Student: The binder covers a mostly helical surface, with leucines among charged residues, on a DUF2203 family protein from a Planctomycetota bacterium.

The target sequence is METRYNLAEATRLLPLLRAISAEIEDRRRERRELTKTLDELNSSNTPEGLGDCIADAEAELFRNREATNQALAEFEHLGLSVLRSSPLTIHIPGRTQRGPLVFCWQAGEDGISHGHMLGEEDDPRRPLRVVPAADKDAAA

The starting minibinder is DEAEEVKAELLETLEEIYEKFKGSGVSDRIIAYLSALIFLISSGFPLRGLAAFLEALLKAFEEDDDDDDDDDDFEEFEGRLKRLFEKVKRFA

Here is the predicted structure of the unmutated complex.
């Protein structure tokens, strides 16, 4: 990751991160509805009469998966990392006056308020005020 | 100075696109990309970092590509952004 955002820059990304996240959440809801529709169709006593409806729902599920993957890839194109998709959790390569760190944003949060040191295991999602400064003596 | 010319051309183009499409029903995601890019360029965000952002914007344009031919400007702006993206990549 060659590009790092300071807090102001990362905060300015939030409207975009929210828009991408909203698309992903809309697709998740759509997928649940389509899956419910397919379950109902496949449980019908006369599924042979419903073949076109089943095929249509399956095609929509395929398009839904493609759209979801494209939306997730947008974070990577921005130099961000998707840590997990439920709940959607994004790592933003960050920099502060004290050195580099990782900002962590979870969908639904109003701002960039969490993060951790570079190289921390288990992604602890610490409040930013308690993230230790990068140790300039130990790191390049 | 070539980098400053590219940034100026990019900013002008993004503002033109933003003015054309704001309030027009084009996707909220494209509007959010345009707004963020305009802010980052105006704030001195490094040109190298803008390449990834432009690539993401172009991907959003491709995703929002409808068969509705009332938006011939959509294809024109996409083409202009692709040319600017190639220029920006040379500084990355």
């Amino acid at each position: 990751m060659e590009t790092r955002y300071n807090l102001a820059e990362a905060t300015r990304l939030l409207p975009l991160l929210r828009a991408i996240s909203a698309e992903i959440e809309d697709r998740r809801r759509e997928r649940r509805e389509l899956t419910k529709t397919l379950d109902e169709l496949n449980s019908s006593n006369t599924p042979e009469g419903l073949g076109d409806c089943i095929a249509d729902a399956e095609a929509e599920l395929f398009r839904n998966r493609e759209a979801t993957n494209q939306a997730l890839a947008e974070f990577e194109h921005l130099g961000l990392s998707v840590l997990r998709s439920s709940p959607l959790t994004i790592h933003i390569p960050g920099r502060t006056q004290r050195g580099p760190l990782v900002f962590c944003w979870q969908a639904g949060e109003d701002g960039i308020s969490h993060g951790h040191m570079l190289g921390e295991e288990d992604d602890p999602r610490r409040p930013l005020r308690v993230v230790p400064a990068a140790d300039k003596d130990a790191a390049a | 100075d070539e980098a400053e010319e590219v940034k100026a051309e990019l900013l002008e183009t993004l503002e033109e696109i933003y003015e054309k499409f704001k309030g027009s029903g084009v996707s909220d995601r494209i509007i959010a990309y345009l707004s963020a890019l305009i802010f980052l360029i105006s704030s001195g965000f490094p040109l190298r970092g803008l390449a990834a952002f432009l690539e993401a914007l172009l991907k959003a344009f491709e995703e929002d590509d409808d068969d509705d031919d009332d938006d011939d400007d959509f294809e024109e702006f996409e083409g202009r952004l692709k040319r600017l993206f190639e220029k920006v990549k040379r500084f990355a």

How do they meet?

Tutor: The binder's second helix lies along target E9, R12 and L16 and reaches E74. The loop after it meets target T3 and Y5, and the third helix touches L13, H77 and L78. All structures and outcomes here are model predictions, not experimental measurements.

Student: In that loop, binder F45 rests on target T3, Y5 and E9. Would F45K disrupt binding?

Tutor: No, it is predicted to enhance binding, and we keep it. The pose shifts, and the lysine lies against target Y5 and E9, forms a salt bridge with E9 and hydrogen-bonds to the R4 backbone. Those polar links, impossible for phenylalanine, probably explain the gain.

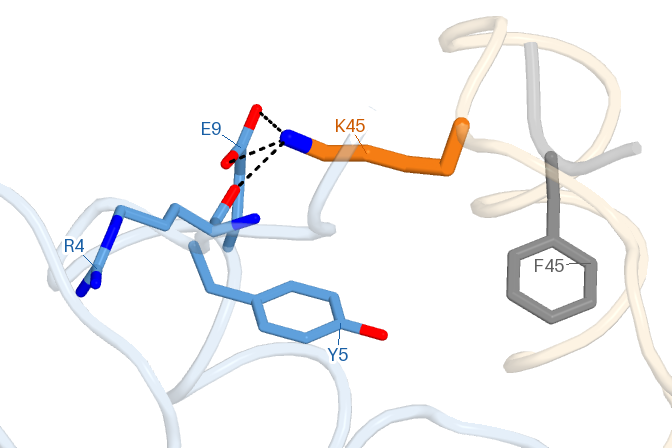
F45K beside target R4, Y5 and E9, with the old side chain gray, the new one orange and target residues blue. These views use one predicted model apiece and draw its polar contacts as dashes; the text counts only contacts that most of the models share.

Student: Binder A52, in the third helix, grazes target H77. Which binds more strongly, A52G or the best design so far?

Tutor: The best design so far, by prediction. Glycine still grazes target H77, but binder F39 loses target L13 and binder F53 loses target E74. Glycine may make the helix less steady.

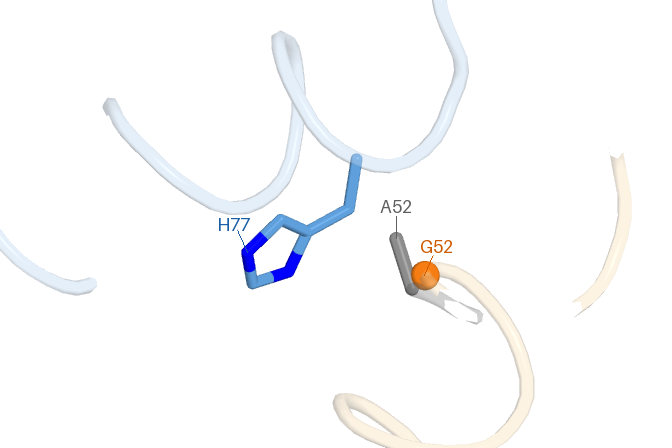
A52G beside target H77.

Student: Binder K45 holds target R4, Y5 and E9. How would binding shift with K45L?

Tutor: It would likely weaken a great deal. Leucine only brushes target T3, and losing lysine's salt bridge and hydrogen bond with nothing in return is the probable cost.

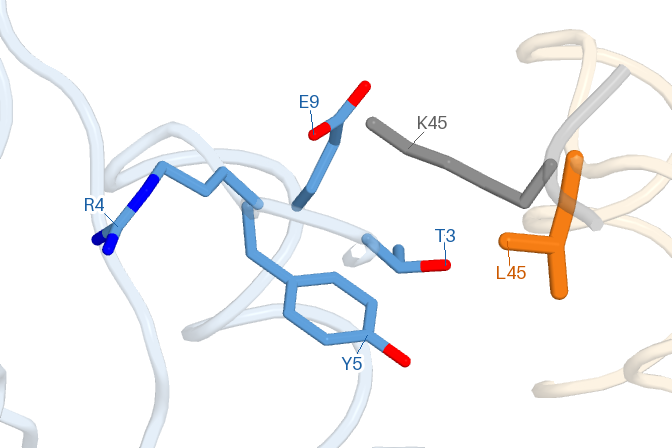
K45L with target T3, R4, Y5 and E9.

Student: Binder F39, in the second helix, leans on target E9, R12 and L13. Does F39D bind less well?

Tutor: Yes, less well in the model. The pose moves, and aspartate touches only target R12. Its negative charge might suit that arginine, but could be unwelcome near E9.

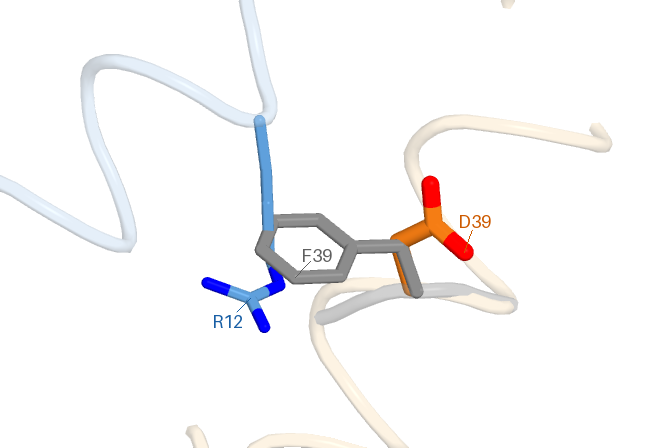
F39D beside target R12.

Student: Binder A36, in the same helix, sits against target L16. Would A36Q hurt?

Tutor: Yes, it's predicted to hurt. Glutamine barely reaches target R12, L13 and L16, the pose shifts, and binder K45 loses target R4 and Y5. This greasy spot seems to prefer a small side chain.

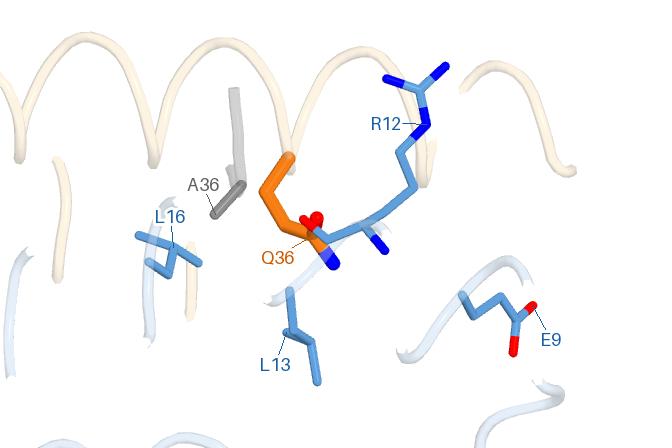
A36Q among target E9, R12, L13 and L16.

Student: Would K45R disrupt binding, given lysine's links to target R4, Y5 and E9?

Tutor: Yes, predicted binding is badly disrupted. Arginine retains contact with target Y5 but makes neither the salt bridge nor the backbone hydrogen bond. Positive charge alone seems insufficient; the tip's shape and reach probably matter too.

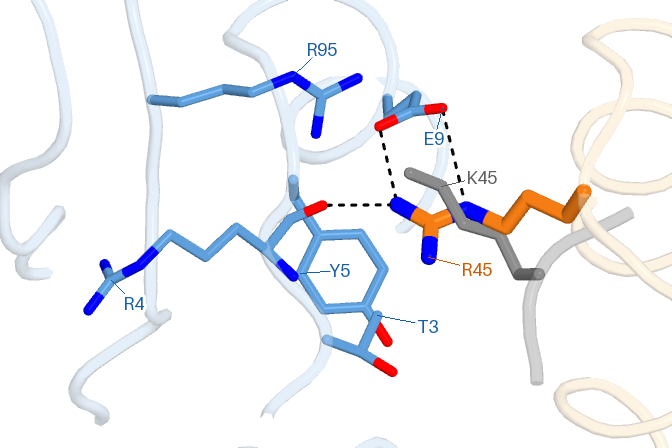
K45R with target T3, R4, Y5, E9 and R95.

Student: Binder F39 still covers target E9, R12 and L13. How does F39I rank against the best design so far?

Tutor: The best design so far is predicted to bind more strongly. Isoleucine keeps target E9 and R12 but misses L13. In this pose that loss may outweigh a new hydrogen bond from binder S43 to target E9.

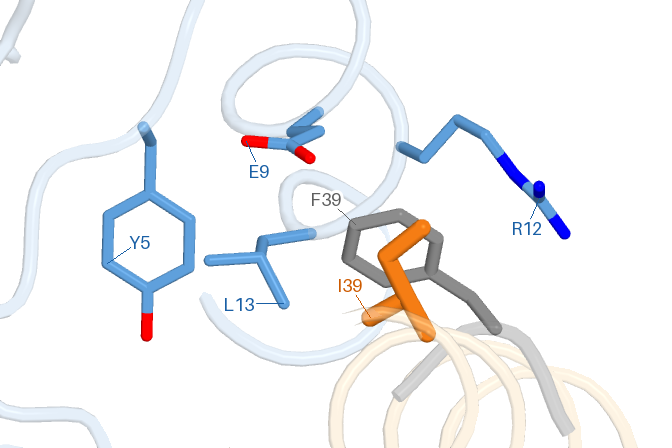
F39I with target Y5, E9, R12 and L13.

Student: How would binding shift with K45Y, replacing the lysine on target R4, Y5 and E9?

Tutor: It would likely weaken sharply. Tyrosine only skims target T3 and Y5, while binder Y33 and F53 lose packing against target E74, and binder F39 loses target L13. The ring apparently finds no snug place in this arrangement.

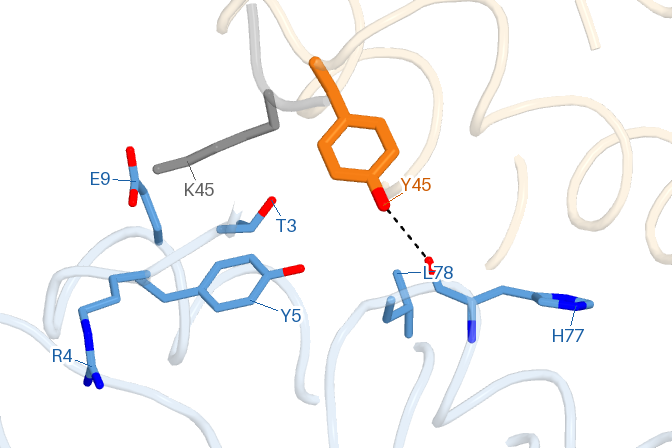
K45Y with target T3, R4, Y5, E9, H77 and L78.

Student: Binder G49, in the third helix, just brushes target H77. Does G49Y bind less well?

Tutor: Yes, far less well by prediction. No reliable pose emerges, so its contacts are unknown. Perhaps the helix passes too close to the target to admit a ring.

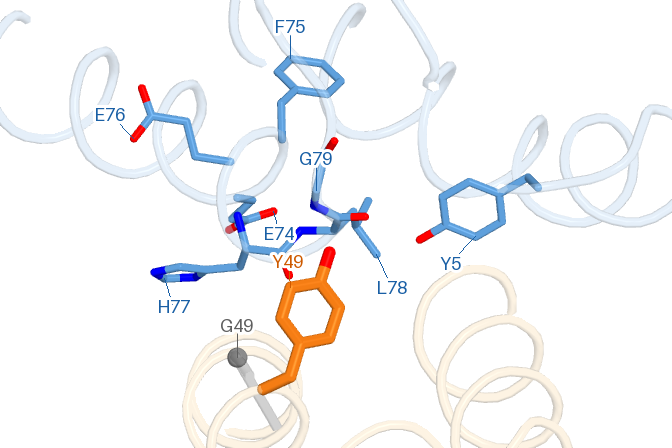
G49Y laid onto the earlier pose, with target Y5 and the stretch from E74 to G79.

Student: Binder F39 contacts target E9, R12 and L13, and binder R48, in the third helix, grazes target M1 and H77. Would F39G/R48Q hurt?

Tutor: No, it should help greatly, and both mutations carry forward. Glycine hardly touches target R12, while glutamine rests on M1. The binder settles differently: its R29 gains target I20, its A32 gains L16 and its Y33 gains L78, though its F53 leaves E74 and H77. That repacking may be the benefit, but this step cannot divide the credit between the mutations.

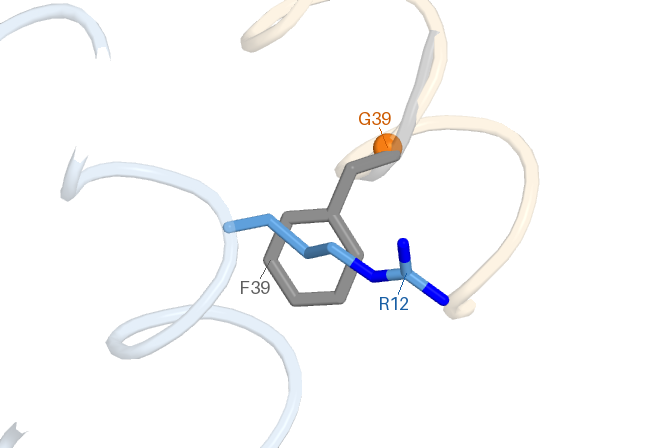
F39G beside target R12.

Student: Binder G39 now barely meets target R12. Would G39F, with Q48 retained, disrupt binding?

Tutor: Yes, severely, the model says. The ring contacts target Y5, E9, R12 and L13, but the pose shifts: binder R29 loses target I20, binder Y33 loses target L78, and binder L40 loses target Y5. So glycine matters in its own right, probably by letting the helix settle. Phenylalanine beats aspartate and isoleucine, yet having no side chain appears better still.

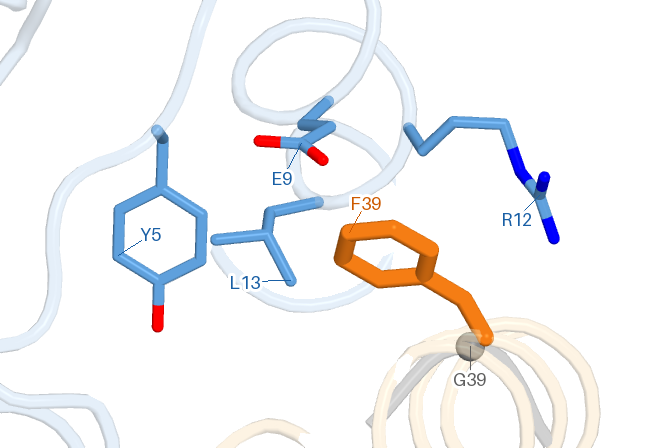
G39F with target Y5, E9, R12 and L13.

Student: In the second helix, binder R29 lies on target I20 and forms salt bridges with E23 and E74, while binder A36 touches target L16. Rank R29F/A36L against the best design so far.

Tutor: The best design so far is far stronger in prediction. The variant has no dependable pose. Lost charge pairing, crowding at target L16, or both could be responsible.

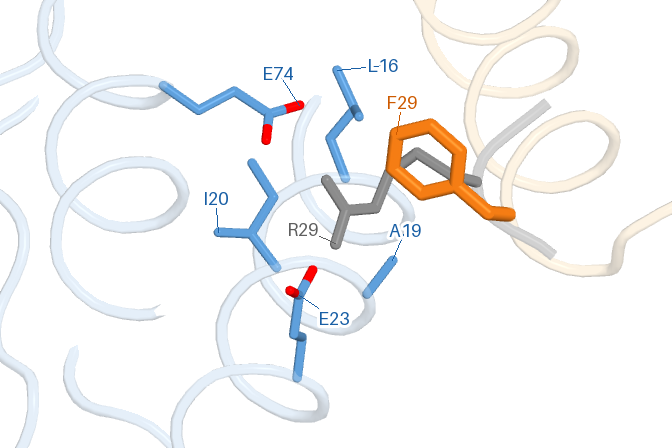
R29F laid onto the earlier pose, with target L16, A19, I20, E23 and E74.

Student: How would binding shift with G39A, where glycine only grazes target R12?

Tutor: It would likely weaken a lot. Alanine touches target E9 and R12, but binder L40 and K45 both lose their packing on E9. Even a methyl group seems to get in its neighbors' way.

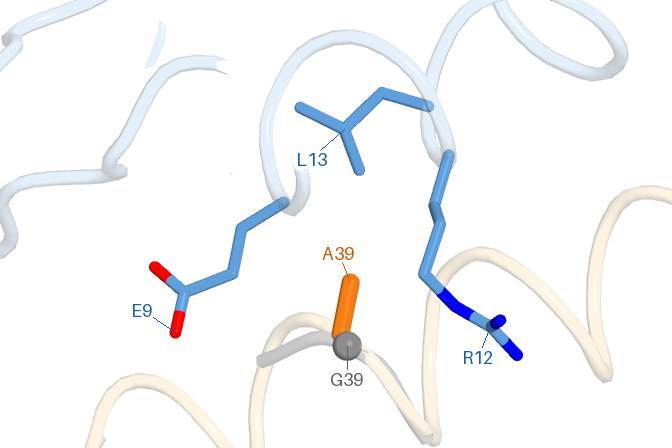
G39A with target E9, R12 and L13.

Student: Binder E55, in the third helix, makes glancing contact with target H77. Does E55Q bind less well?

Tutor: No, about as well in the model, so we stay with E55. Glutamine makes no lasting contact, suggesting that this position and its charge contribute little.

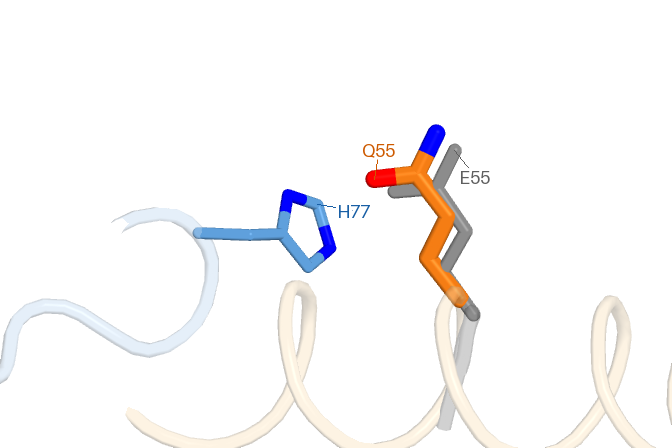
E55Q near target H77.

Student: Binder Y33, in the second helix, lies against target L16 and L78 and hydrogen-bonds to E74. Would Y33N hurt?

Tutor: Yes, it's predicted to hurt badly. Asparagine keeps only target L16. It is probably too short and polar to do tyrosine's double job of covering leucines and reaching the glutamate.

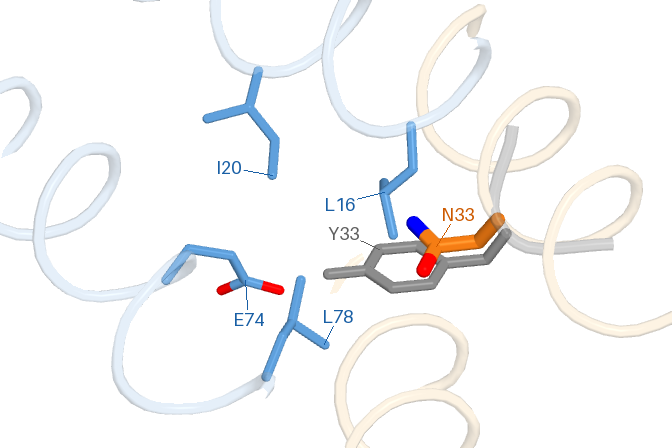
Y33N with target L16, I20, E74 and L78.

Student: Binder A52 now touches target H77 and L78, with a backbone hydrogen bond to H77. Would A52M disrupt binding?

Tutor: No, predicted binding looks undisturbed, and alanine stays. Methionine keeps target L78 but gives up the H77 contacts. Both residues favor helices more than glycine does, which may be what counts here.

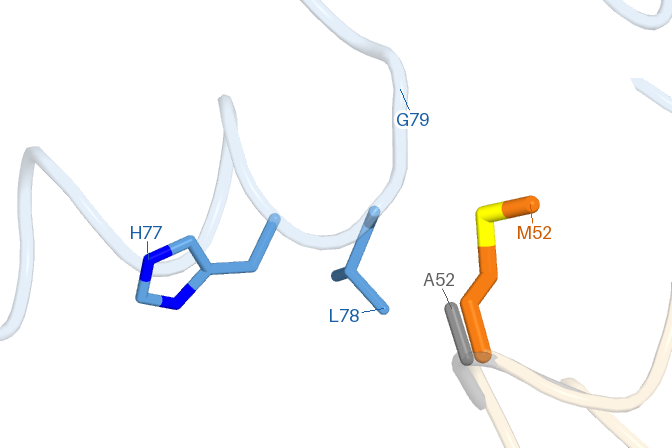
A52M with target H77, L78 and G79.

Student: Next to it, binder F53 contacts target Y5, L13, L16 and L78. Which is stronger, F53I or the best design so far?

Tutor: Neither; they look equivalent in prediction, and F53 remains. Isoleucine retains only target L78. Binder L40 trades target L13 for R12, and binder K45 gains a hydrogen bond to the target E2 backbone. The contacts don't clearly explain why losing the ring costs so little.

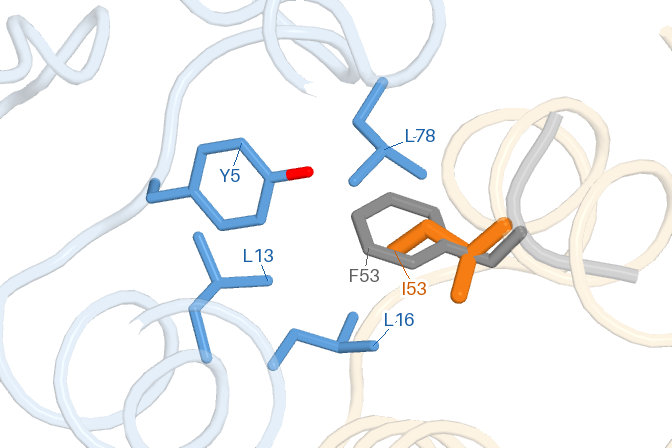
F53I with target Y5, L13, L16 and L78.

Student: How would binding shift with R29Y, replacing the arginine on target I20, E23 and E74?

Tutor: It would likely weaken drastically, and no trustworthy pose appears. With binder A36 untouched, replacing the arginine is enough to do the damage. A neutral ring cannot make salt bridges to the glutamates, which may also contribute to the R29F/A36L result.

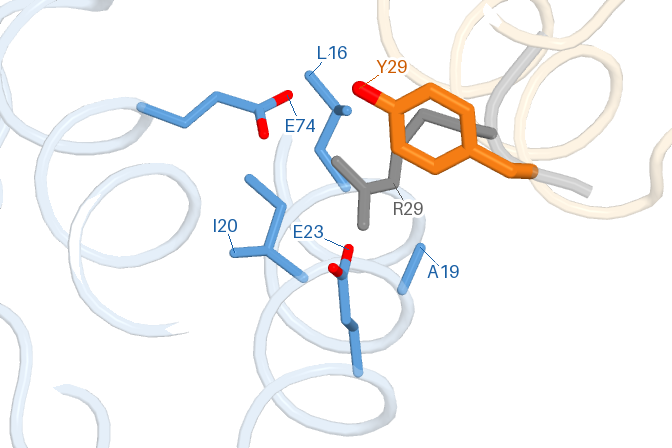
R29Y laid onto the earlier pose, with target L16, A19, I20, E23 and E74.

Student: Binder K45 still touches target Y5, pairs with E9 and hydrogen-bonds to the R4 backbone. With G39 and Q48 present, does K45Y bind less well?

Tutor: No, it is predicted to bind better, and we keep it. Tyrosine now lies against target Y5 and E9 and hydrogen-bonds to Y5. The same mutation fares far worse alongside binder F39 and R48, so the altered pose probably gives the ring a place to sit.

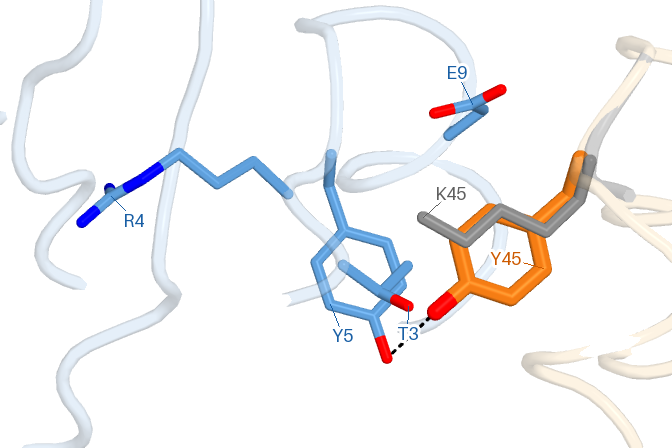
K45Y with target T3, R4, Y5 and E9.

Student: Which design is best overall?

Tutor: That last one, F39G/F45Y/R48Q relative to the start. It has a confidently modelled interface and far better predicted binding than the starting design.

Its sequence is DEAEEVKAELLETLEEIYEKFKGSGVSDRIIAYLSALIGLISSGYPLQGLAAFLEALLKAFEEDDDDDDDDDDFEEFEGRLKRLFEKVKRFA

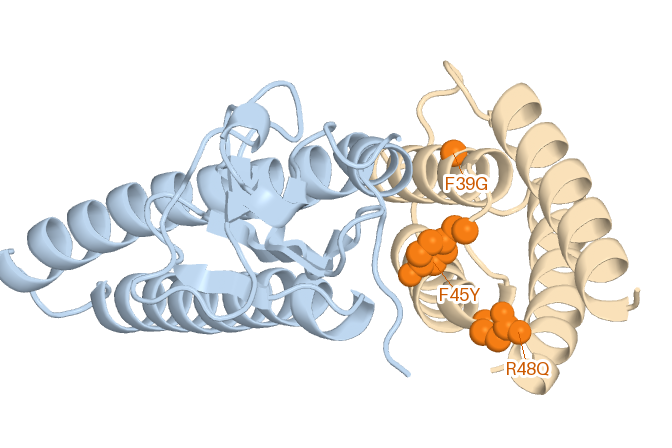
The final complex, with the target pale blue, the binder pale orange and side chains that differ from the start as orange spheres.

Student: What does this target want from a binder?

Tutor: The predictions favor nonpolar cover for target L13, L16 and L78, supplied by binder A32, Y33, A36, L40 and F53, with polar partners around it. They favor arginine at binder 29 for target E23 and E74, and tyrosine at 33 to join the leucines to E74. Binder S43 adds a hydrogen bond to target R12, though it, A32 and L40 are never mutated here.

They also favor staying small where the helices appear to pass close: glycine at binder 39 and 49, and alanine at 36. At binder 45, they prefer tyrosine against target Y5 and E9 once G39 and Q48 are present, and lysine before that. The binder tolerates M52, I53 and Q55, while the separate worth of Q48 is unsettled.

The models argue against rings at binder 29 or 49, any of the tested side chains in place of G39, asparagine at 33, glutamine at 36, glycine at 52, and leucine or arginine at 45. They also suggest revisiting a rejected mutation once the pose has changed.